An asparagine just beyond a glycine turn lay at the heart of the site, flanked by helices rich in lysine and arginine. The target was a DUF4351 domain-containing protein from Marinitoga, possibly a single domain of it, and the binder was an antibody Fv. All structures and binding effects described here were inferred by computation, not observed.

Target sequence: MFENFVKAIDESLKESFEKGIEKGIFKGEKYMAINIARNLLFKRFGNKITPYLNNLDNLDIKTIEDLTNNIFDITLEDAIKILKNS

Starting antibody: VH: QVQLQQSGPELVRPGVSVKISCKGSGYTFTEEAMHWVKQSHAESLEWIGVIDPEDGVTNYNQKFKDKATMTVDISSSTAYLELARLTSEDSAIYYCARPEGYIPGFAYWGQGTLVTVSS VL: DIVMTQTPKFLLVSAGDKVTITCKASQSVATFLTWYQQKPGQSPKLLIYYASTRYAGVPDRFTGSGYGTDFTFTISTVQAEDLAVYFCQQNFYLPYTFGGGTKVEIK

Predicted structure:
Amino acid sequence: MFENFVKAIDESLKESFEKGIEKGIFKGEKYMAINIARNLLFKRFGNKITPYLNNLDNLDIKTIEDLTNNIFDITLEDAIKILKNS
Amino acid sequence: QVQLQQSGPELVRPGVSVKISCKGSGYTFTEEAMHWVKQSHAESLEWIGVIDPEDGVTNYNQKFKDKATMTVDISSSTAYLELARLTSEDSAIYYCARPEGYIPGFAYWGQGTLVTVSS
Amino acid sequence: DIVMTQTPKFLLVSAGDKVTITCKASQSVATFLTWYQQKPGQSPKLLIYYASTRYAGVPDRFTGSGYGTDFTFTISTVQAEDLAVYFCQQNFYLPYTFGGGTKVEIK
């Protein structure tokens, strides 16, 4: 009886910890995607893109990765349009 | 030769507003965004915000969102900073500054506008 | 907001000494770290951008290094005309933020 109660509590704590790790990994991936995109967008477009770069925070990770994957093919106007639609 | 020429010093009473000008010359005014910086004392620089002169889009430091209003007049190549409801804490030197193309940071600075709020 | 912690706040040195100033960012700013010099009565002047690249006309004695959160600025052989306040600034996230400055005085 007592051992089963202790095991149930321990298993609940492990599950909460693992969910916290998964949440942290997803946020870390978006954080890195944003930082890569900031760097590439600035290198491609210079200071003209600066007013819009914080809007990356509002985009989903797929859109952010599409920006970086297409960095040599997009125009400044297209990049600003995408950033404004966040 | 890029130059940023600011309006002269202001001595004002608390509660009024002031509008500082910054005239850009030696470049196409719309090719670079204009930034504003507050210097409260020799060792305190604060970024106020940026305005894109091409479309008027602004990004403000949240600290200054209710204090500062940035505008531009493309026809005169002039940026403006309006400071509202002035207090003694607004006494500072205010700079306009712009970057250079692909170089981060501010390659060009105005000479600064001293604002003194006295009671 | 990204906090820039600049140390030291004050240096009194002799001509020919090496000056070292550090800036620490509260989160990564990659290489987007700029150093300025402000001489008395003047506007700031850009010295170094991208952490380590000297702006045009800046003497070789001014160097910068770092990536991410830890950045260093060095004057290898300080001269009398280097009397100034030096600032770091991160240019990665808005709002841009400055270090608290380092006043360098020459004996």
């Amino acid at each position: 009886m007592f051992e089963n109660f202790v095991k149930a509590i321990d298993e609940s704590l492990k599950e909460s910890f693992e969910k916290g790790i998964e949440k942290g990994i997803f946020k870390g991936e978006k954080y890195m995607a944003i930082n890569i995109a900031r760097n590439l967008l600035f290198k491609r477009f210079g200071n003209k893109i600066t007013p819009y770069l914080n809007n990356l925070d509002n985009l989903d990770i797929k859109t952010i990765e599409d920006l970086t994957n297409n960095i040599f093919d997009i125009t400044l106007e297209d990049a600003i349009k995408i950033l404004k639609n966040s | 030769q890029v130059q940023l020429q600011q309006s002269g010093p202001e001595l004002v009473r608390p509660g009024v507003s002031v509008k500082i000008s910054c005239k850009g010359s030696g470049y196409t005014f719309t090719e670079e965004a204009m930034h504003w910086v507050k210097q409260s004392h020799a060792e305190s620089l604060e970024w106020i915000g940026v305005i894109d002169p091409e479309d008027g889009v602004t990004n403000y430091n949240q600290k200054f969102k209710d204090k500062a209003t940035m505008t531009v007049d493309i026809s005169s190549s002039t940026a403006y900073l309006e400071l509202a409801r002035l207090t003694s804490e607004d006494s500072a030197i205010y700079y306009c500054a712009r970057p250079e193309g692909y170089i981060p940071g501010f390659a060009y600075w105005g000479q600064g506008t001293l604002v003194t709020v006295s009671s | 907001d990204i906090v820039m912690t600049q140390t030291p706040k004050f240096l009194l040195v002799s001509a020919g000494d090496k000056v070292t100033i550090t800036c620490k960012a509260s989160q990564s700013v990659a290489t987007f770290l700029t150093w300025y010099q402000q001489k008395p009565g003047q506007s700031p002047k850009l010295l170094i951008y991208y952490a380590s690249t000297r702006y045009a006309g800046v003497p070789d004695r001014f160097t910068g290094s770092g990536y991410g959160t830890d950045f260093t600025f060095t004057i290898s052989t300080v001269q009398a005309e280097d009397l100034a306040v030096y600032f770091c600034q991160q240019n990665f996230y808005l709002p841009y933020t400055f270090g608290g400055g380092t006043k360098v005085e020459i004996k």

Residues are numbered sequentially along each chain, not by an antibody convention. At the outset, the heavy-chain CDR-H3 backbone hydrogen-bonded to that asparagine, target Asn47. Acidic residues of CDR-H2 met target Lys48, Tyr52 and Lys84, while the light chain lay along the target from Asn35 to Phe42 and reached Asn54. Each variant was made from the best design so far, the incumbent, and compared with it.

The first variant combined heavy-chain Y102I in CDR-H3 with light-chain F92Y in CDR-L3, and it ranked worse than the starting design. Tyr102 had rested on target Phe45 and Gly46, whereas isoleucine reached only the glycine. Light-chain Tyr92 stayed against target Arg38 and exchanged packing on Asn35 for a hydrogen bond. Either mutation could have been responsible.

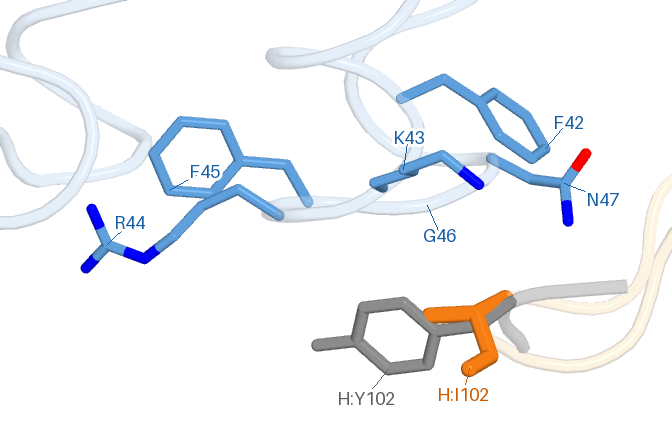
Heavy-chain Y102I beside target Phe45 and Gly46, with the old side chain in gray, the new one in orange and target residues in blue. Each close-up shows one of several predicted models, with close polar atoms joined by dashes; the text follows the consensus of the predictions, so the two can differ.

Heavy-chain Y102F, on its own, left predicted affinity about the same. Phenylalanine preserved the packing on target Phe45 and Gly46 and also touched Lys43. The tyrosine hydroxyl therefore seemed dispensable, but the starting design remained the incumbent.

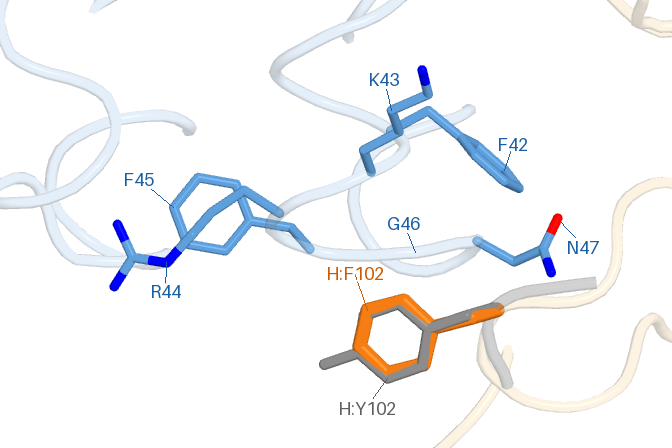
Heavy-chain Y102F among target residues Phe42 to Asn47.

A variant carrying heavy-chain Y102H and light-chain S28I scored level with the incumbent. Histidine still lay on target Phe45 and Gly46, and its polar ring added hydrogen bonds to the backbone of Arg44 and Gly46. In CDR-L1, Ser28 had grazed target Tyr31, and isoleucine only brushed Tyr31 and Glu15. The new contacts brought no net advantage.

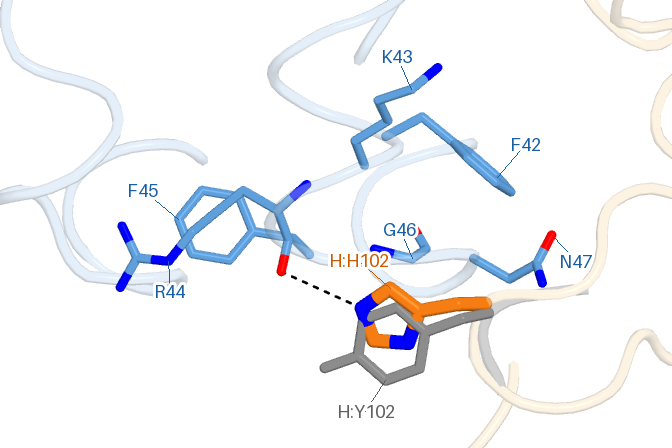
Heavy-chain Y102H near target Arg44, Phe45 and Gly46, with the old binder laid onto the new pose.

With heavy-chain Y102K and light-chain Y93I, the antibody was expected to be a stronger binder. Lysine gave up target Phe45, retained Gly46 and hydrogen-bonded to the backbone of Arg44. Carbonyls exposed at the end of a helix are natural partners for an ammonium group, even on a basic surface. In CDR-L3, Ile93 packed on target Arg38 as tyrosine had, although light-chain Phe92 lost its backbone hydrogen bond to that arginine. The credit could not be divided, and both mutations entered the new incumbent.

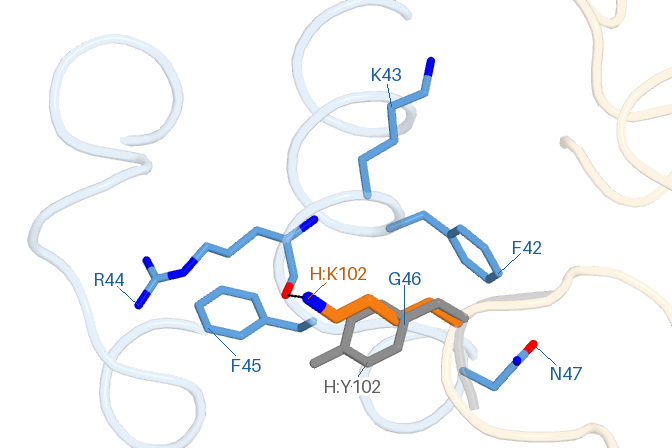
Heavy-chain Y102K beside target Arg44, Phe45 and Gly46.

Light-chain F32L together with F92N made the antibody far less likely to bind, by the model. Phe32 in CDR-L1 had covered target Asn39 and Phe42, and Phe92 had covered Asn35, Arg38 and Asn39. The variant could not be placed reliably on the target, so its contacts were unknown. Removing both rings plausibly took away much of the light chain's support on this helix.

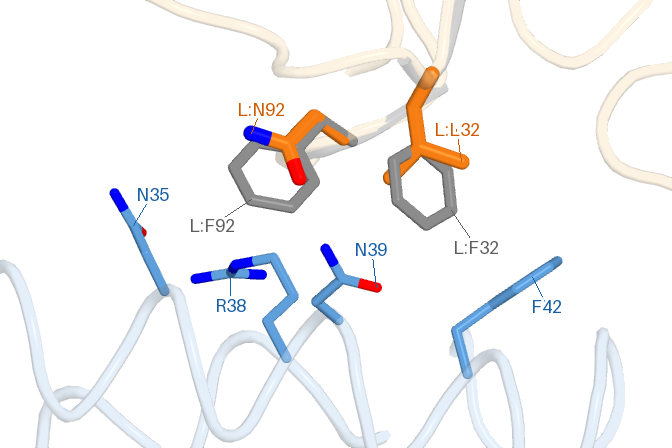
Light-chain F32L and F92N near target Asn35, Arg38, Asn39 and Phe42, with the variant laid onto the earlier design's pose.

The pairing of heavy-chain D55S with light-chain L94Y scored far below the incumbent. Asp55 in CDR-H2 had formed a hydrogen bond with target Tyr52 and a salt bridge with Lys84. Leu94 in CDR-L3 had sat on target Thr50, its backbone bonded to Asn54. No dependable binding arrangement emerged, and the lost charge and the added bulk both remained possible causes.

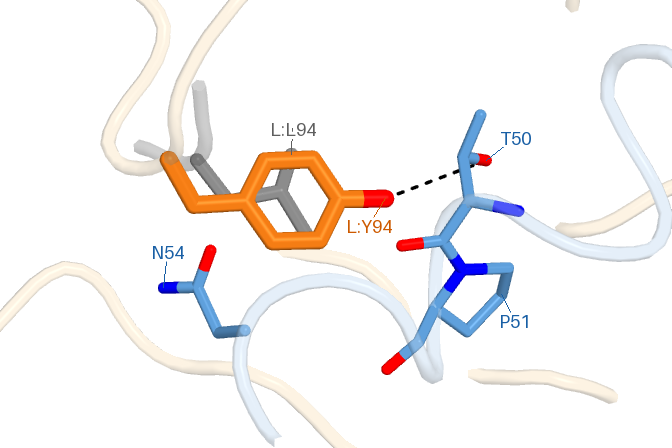
Light-chain L94Y near target Thr50, Pro51 and Asn54.

Predicted affinity was lower after the single heavy-chain mutation D52N in CDR-H2. Asparagine, similar in shape to aspartate but neutral, kept the hydrogen bond to target Tyr52 and lost the salt bridge to Lys48. Heavy-chain Thr30 and Glu54 also lost their hold on that lysine. In this background, the aspartate seemed to keep target Lys48 positioned for its other partners.

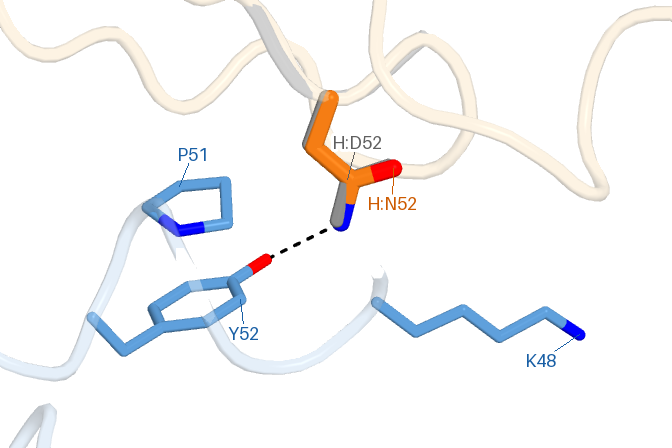
Heavy-chain D52N beside target Lys48, Pro51 and Tyr52.

Light-chain T31D, in CDR-L1, ranked better and became the incumbent. Threonine had made no persistent contact with the target, whereas aspartate formed a salt bridge with Lys43. The neighbouring light-chain Phe32 now packed on the same lysine. A complementary charge at an idle position had apparently drawn a flexible target side chain into the interface.

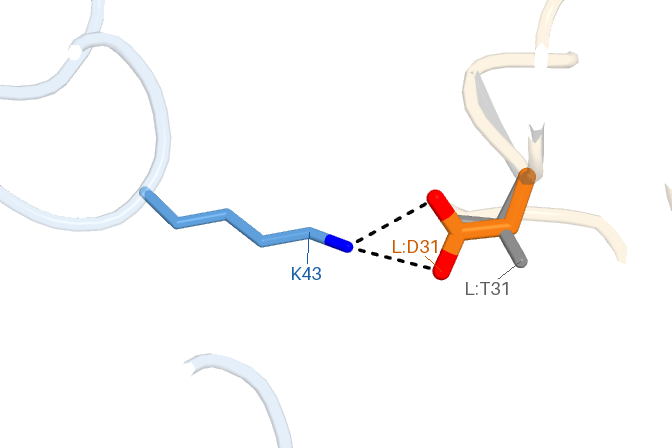
Light-chain T31D and target Lys43, with the old binder laid onto the new pose.

Restoring tyrosine through heavy-chain K102Y, alongside light-chain I93R, left the antibody about as likely to bind, by the model. Tyr102 replaced the lysine's hydrogen bond with packing across target Arg44, Phe45 and Gly46. Arg93 formed a salt bridge with target Asp57 but also lay against the like-charged Arg38, so attraction and repulsion may have cancelled. Neither mutation was retained.

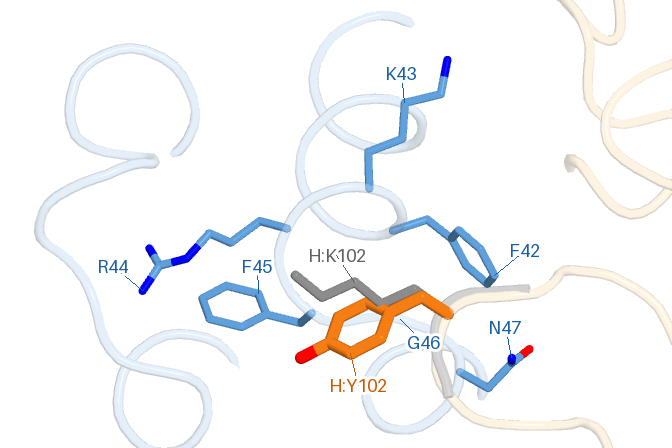
Heavy-chain K102Y beside target Arg44, Phe45 and Gly46.

The light-chain mutations F32Y and Y96W together raised predicted affinity. Tyr32 kept a ring against target Asn39 and Phe42, while hydrogen-bonding to Lys43 and to both the side chain and backbone of Asn39. In CDR-L3, Tyr96 had scarcely reached target Thr50, and the larger tryptophan packed against it. Either the added polar contacts or the closer fit could explain the gain, and both mutations were carried forward.

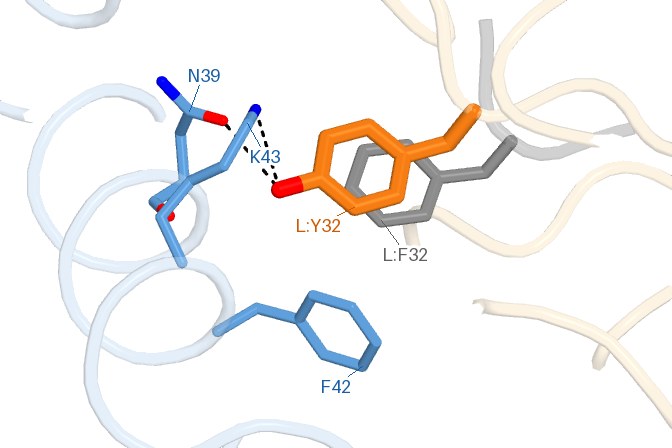
Light-chain F32Y against target Asn39, Phe42 and Lys43.

Heavy-chain A33V, in CDR-H1, scored above the incumbent and replaced it. Alanine had made only glancing contact with target Pro51. Valine packed against Asn47, Lys48 and Pro51, and heavy-chain Asp52 gained packing on Lys48. The small branched side chain probably filled a gap among target residues that the antibody already engaged.

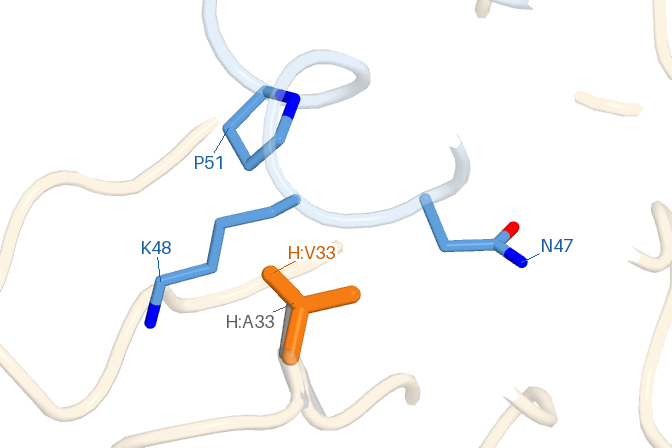
Heavy-chain A33V among target Asn47, Lys48 and Pro51.

Heavy-chain D55L was expected to be neither a stronger nor a weaker binder, and was not kept. The hydrogen bond to target Tyr52 and the salt bridge to Lys84 disappeared, leaving leucine in faint contact with Tyr52 and Ile80. Heavy-chain Asp52 also stopped packing on target Lys48. The bonds made by Asp55 seemed to contribute little, which shifted suspicion for the earlier D55S and L94Y result toward the light-chain tyrosine.

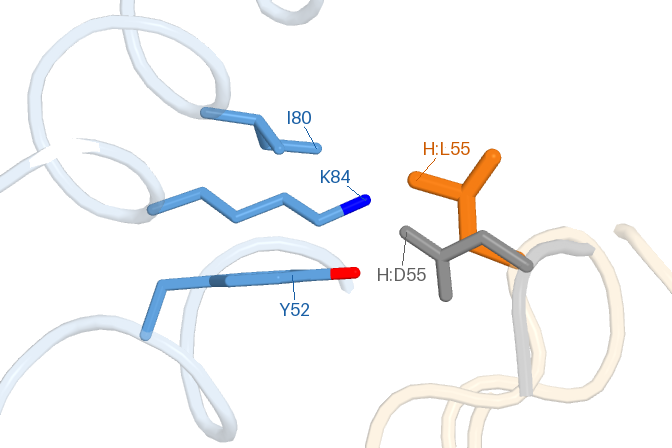
Heavy-chain D55L near target Tyr52, Ile80 and Lys84.

Heavy-chain D52N was then tried in the current background, where it ranked about equal to the incumbent. Asparagine again kept the hydrogen bond to target Tyr52 while losing the salt bridge to Lys48, and it lost packing on both. This time, however, heavy-chain Thr30 and Glu54 held on to the lysine. The intervening mutations, perhaps the nearby heavy-chain Val33, may have made the charge less necessary. Aspartate stayed in the design.

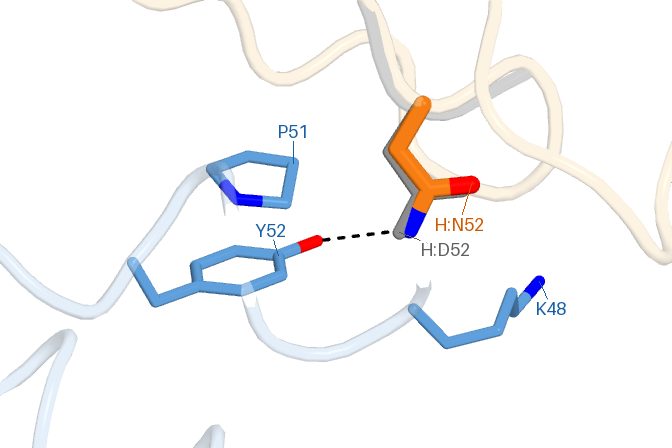
Heavy-chain D52N in the later background, with target Lys48, Pro51 and Tyr52.

Combining heavy-chain V50I in CDR-H2 with P104V in CDR-H3 lowered predicted affinity. Ile50 extended its packing from target Pro51 to Thr50, and Val104 touched target Phe42 as proline had. Heavy-chain Asn59 and Lys102 gained hydrogen bonds to the target backbone, but heavy-chain Val33 lost target Pro51 and Asp52 lost target Tyr52. Crowding by isoleucine or loosening of the loop without proline might have disturbed the fit.

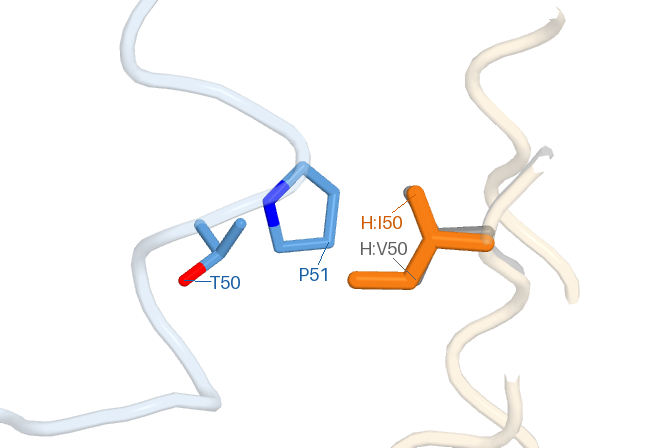
Heavy-chain V50I beside target Thr50 and Pro51.

Heavy-chain K102R scored on a par with the incumbent, which was retained. Arginine reproduced the lysine's hydrogen bond to the backbone of target Arg44 and its packing on Gly46, while heavy-chain Asp52 lost packing on target Tyr52. The turn appeared to accept either long, basic side chain.

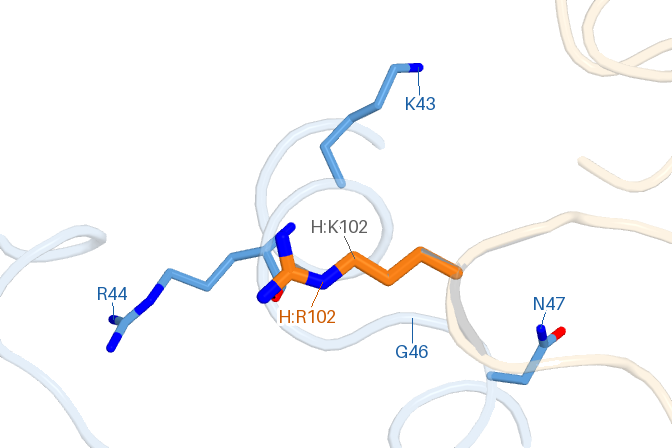
Heavy-chain K102R near target Lys43, Arg44, Gly46 and Asn47.

Predicted affinity was essentially unchanged by light-chain Y50F in CDR-L2. Tyrosine had packed on target Lys43, and phenylalanine did likewise while also touching Phe42. The ring seemed sufficient without its hydroxyl, but the mutation offered no advantage and was dropped.

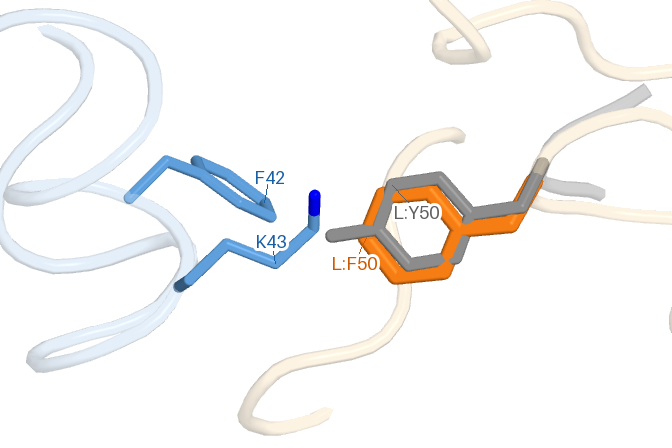
Light-chain Y50F against target Phe42 and Lys43.

The variant with heavy-chain G101K and light-chain F92Q was expected to be a weaker binder. Lys101 preserved the glycine's backbone bonds to target Asn47, and heavy-chain Glu100 added another, but the new side chain found no partner. Gln92 lost target Asn35 and hardly touched Arg38. Heavy-chain Lys102 also slipped off target Gly46, light-chain Asp31 lost its salt bridge to Lys43, and light-chain Tyr32 lost its bond to the Asn39 backbone. The missing ring was a plausible cause, as was a lysine in place of the flexible glycine.

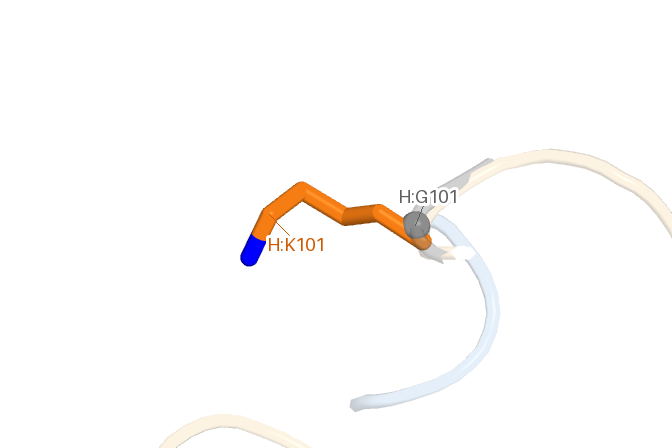
Heavy-chain G101K, with no target residue near enough to be drawn.

Light-chain F92Y with L94Y ranked far worse than the incumbent. Tyr92 again hydrogen-bonded to target Asn35 and packed on Arg38. Tyr94 bonded to target Thr50 and packed on Thr50 and Pro51, but the backbone bond to Asn54 was gone. Light-chain Asp31 and Tyr32 lost their links to target Lys43 and the Asn39 backbone, respectively, and heavy-chain Asp52 lost packing on target Tyr52. Both variants containing L94Y had fallen steeply, suggesting that its bulk displaced the antibody, although it was never tested alone.

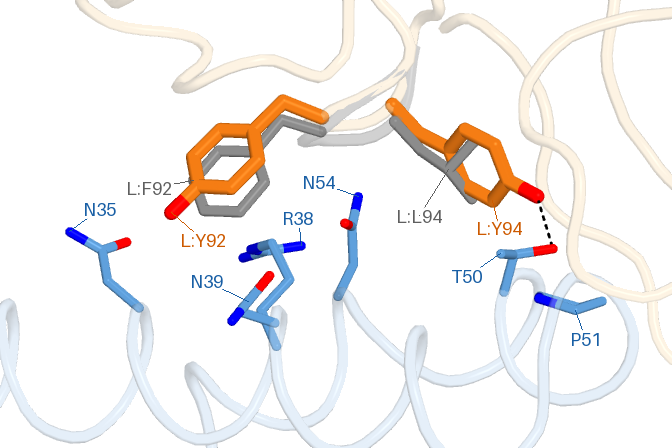
Light-chain F92Y and L94Y with target Asn35, Arg38, Asn39, Thr50, Pro51 and Asn54.

The best design overall was the incumbent established by A33V. It carried heavy-chain A33V and Y102K with light-chain T31D, F32Y, Y93I and Y96W. It ranked far better than the starting antibody, and its interface was predicted with confidence.

Final antibody: VH: QVQLQQSGPELVRPGVSVKISCKGSGYTFTEEVMHWVKQSHAESLEWIGVIDPEDGVTNYNQKFKDKATMTVDISSSTAYLELARLTSEDSAIYYCARPEGKIPGFAYWGQGTLVTVSS VL: DIVMTQTPKFLLVSAGDKVTITCKASQSVADYLTWYQQKPGQSPKLLIYYASTRYAGVPDRFTGSGYGTDFTFTISTVQAEDLAVYFCQQNFILPWTFGGGTKVEIK

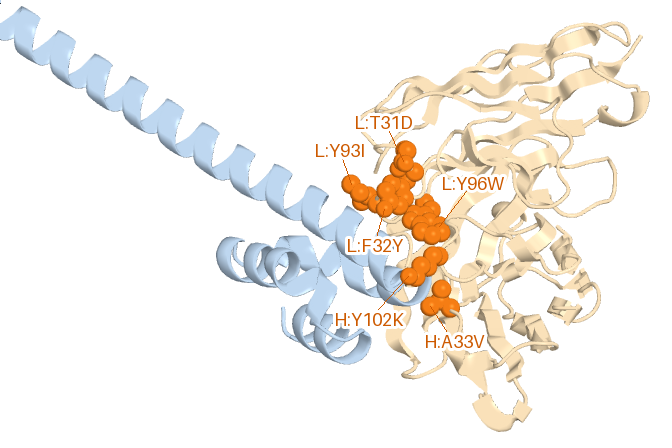
The whole final complex, with the target in pale blue, the binder in pale orange and side chains that differ from the start as orange spheres.

On the heavy chain, the predictions favored a CDR-H3 backbone bonded to target Asn47 through Gly101 and Ile103, with a small hydrophobe, Val33, fitted against target Asn47, Lys48 and Pro51. Asp52 and Glu54 complemented target Lys48, although the need for Asp52 depended on the background. Position 55 tolerated losing its charge, and position 102 accommodated aromatic or long basic side chains at the target's glycine turn.

On the light chain, they favored an acid at position 31 for target Lys43 and aromatic rings at 32 and 92 along the helix bearing Arg38, Asn39 and Phe42. Tyr32 with Trp96 was preferred as a pair, while Ile93 was supported only together with heavy-chain Lys102. Leu94 suited the space by target Thr50 and Asn54.

The changes to avoid, all judged from paired mutations, were tyrosine at light-chain 94, replacement of light-chain Phe92, and the heavy-chain combination of V50I and P104V. Added contacts did not by themselves raise predicted affinity. The model favored filling small gaps and pairing with the target's lysines while leaving the surrounding fit intact.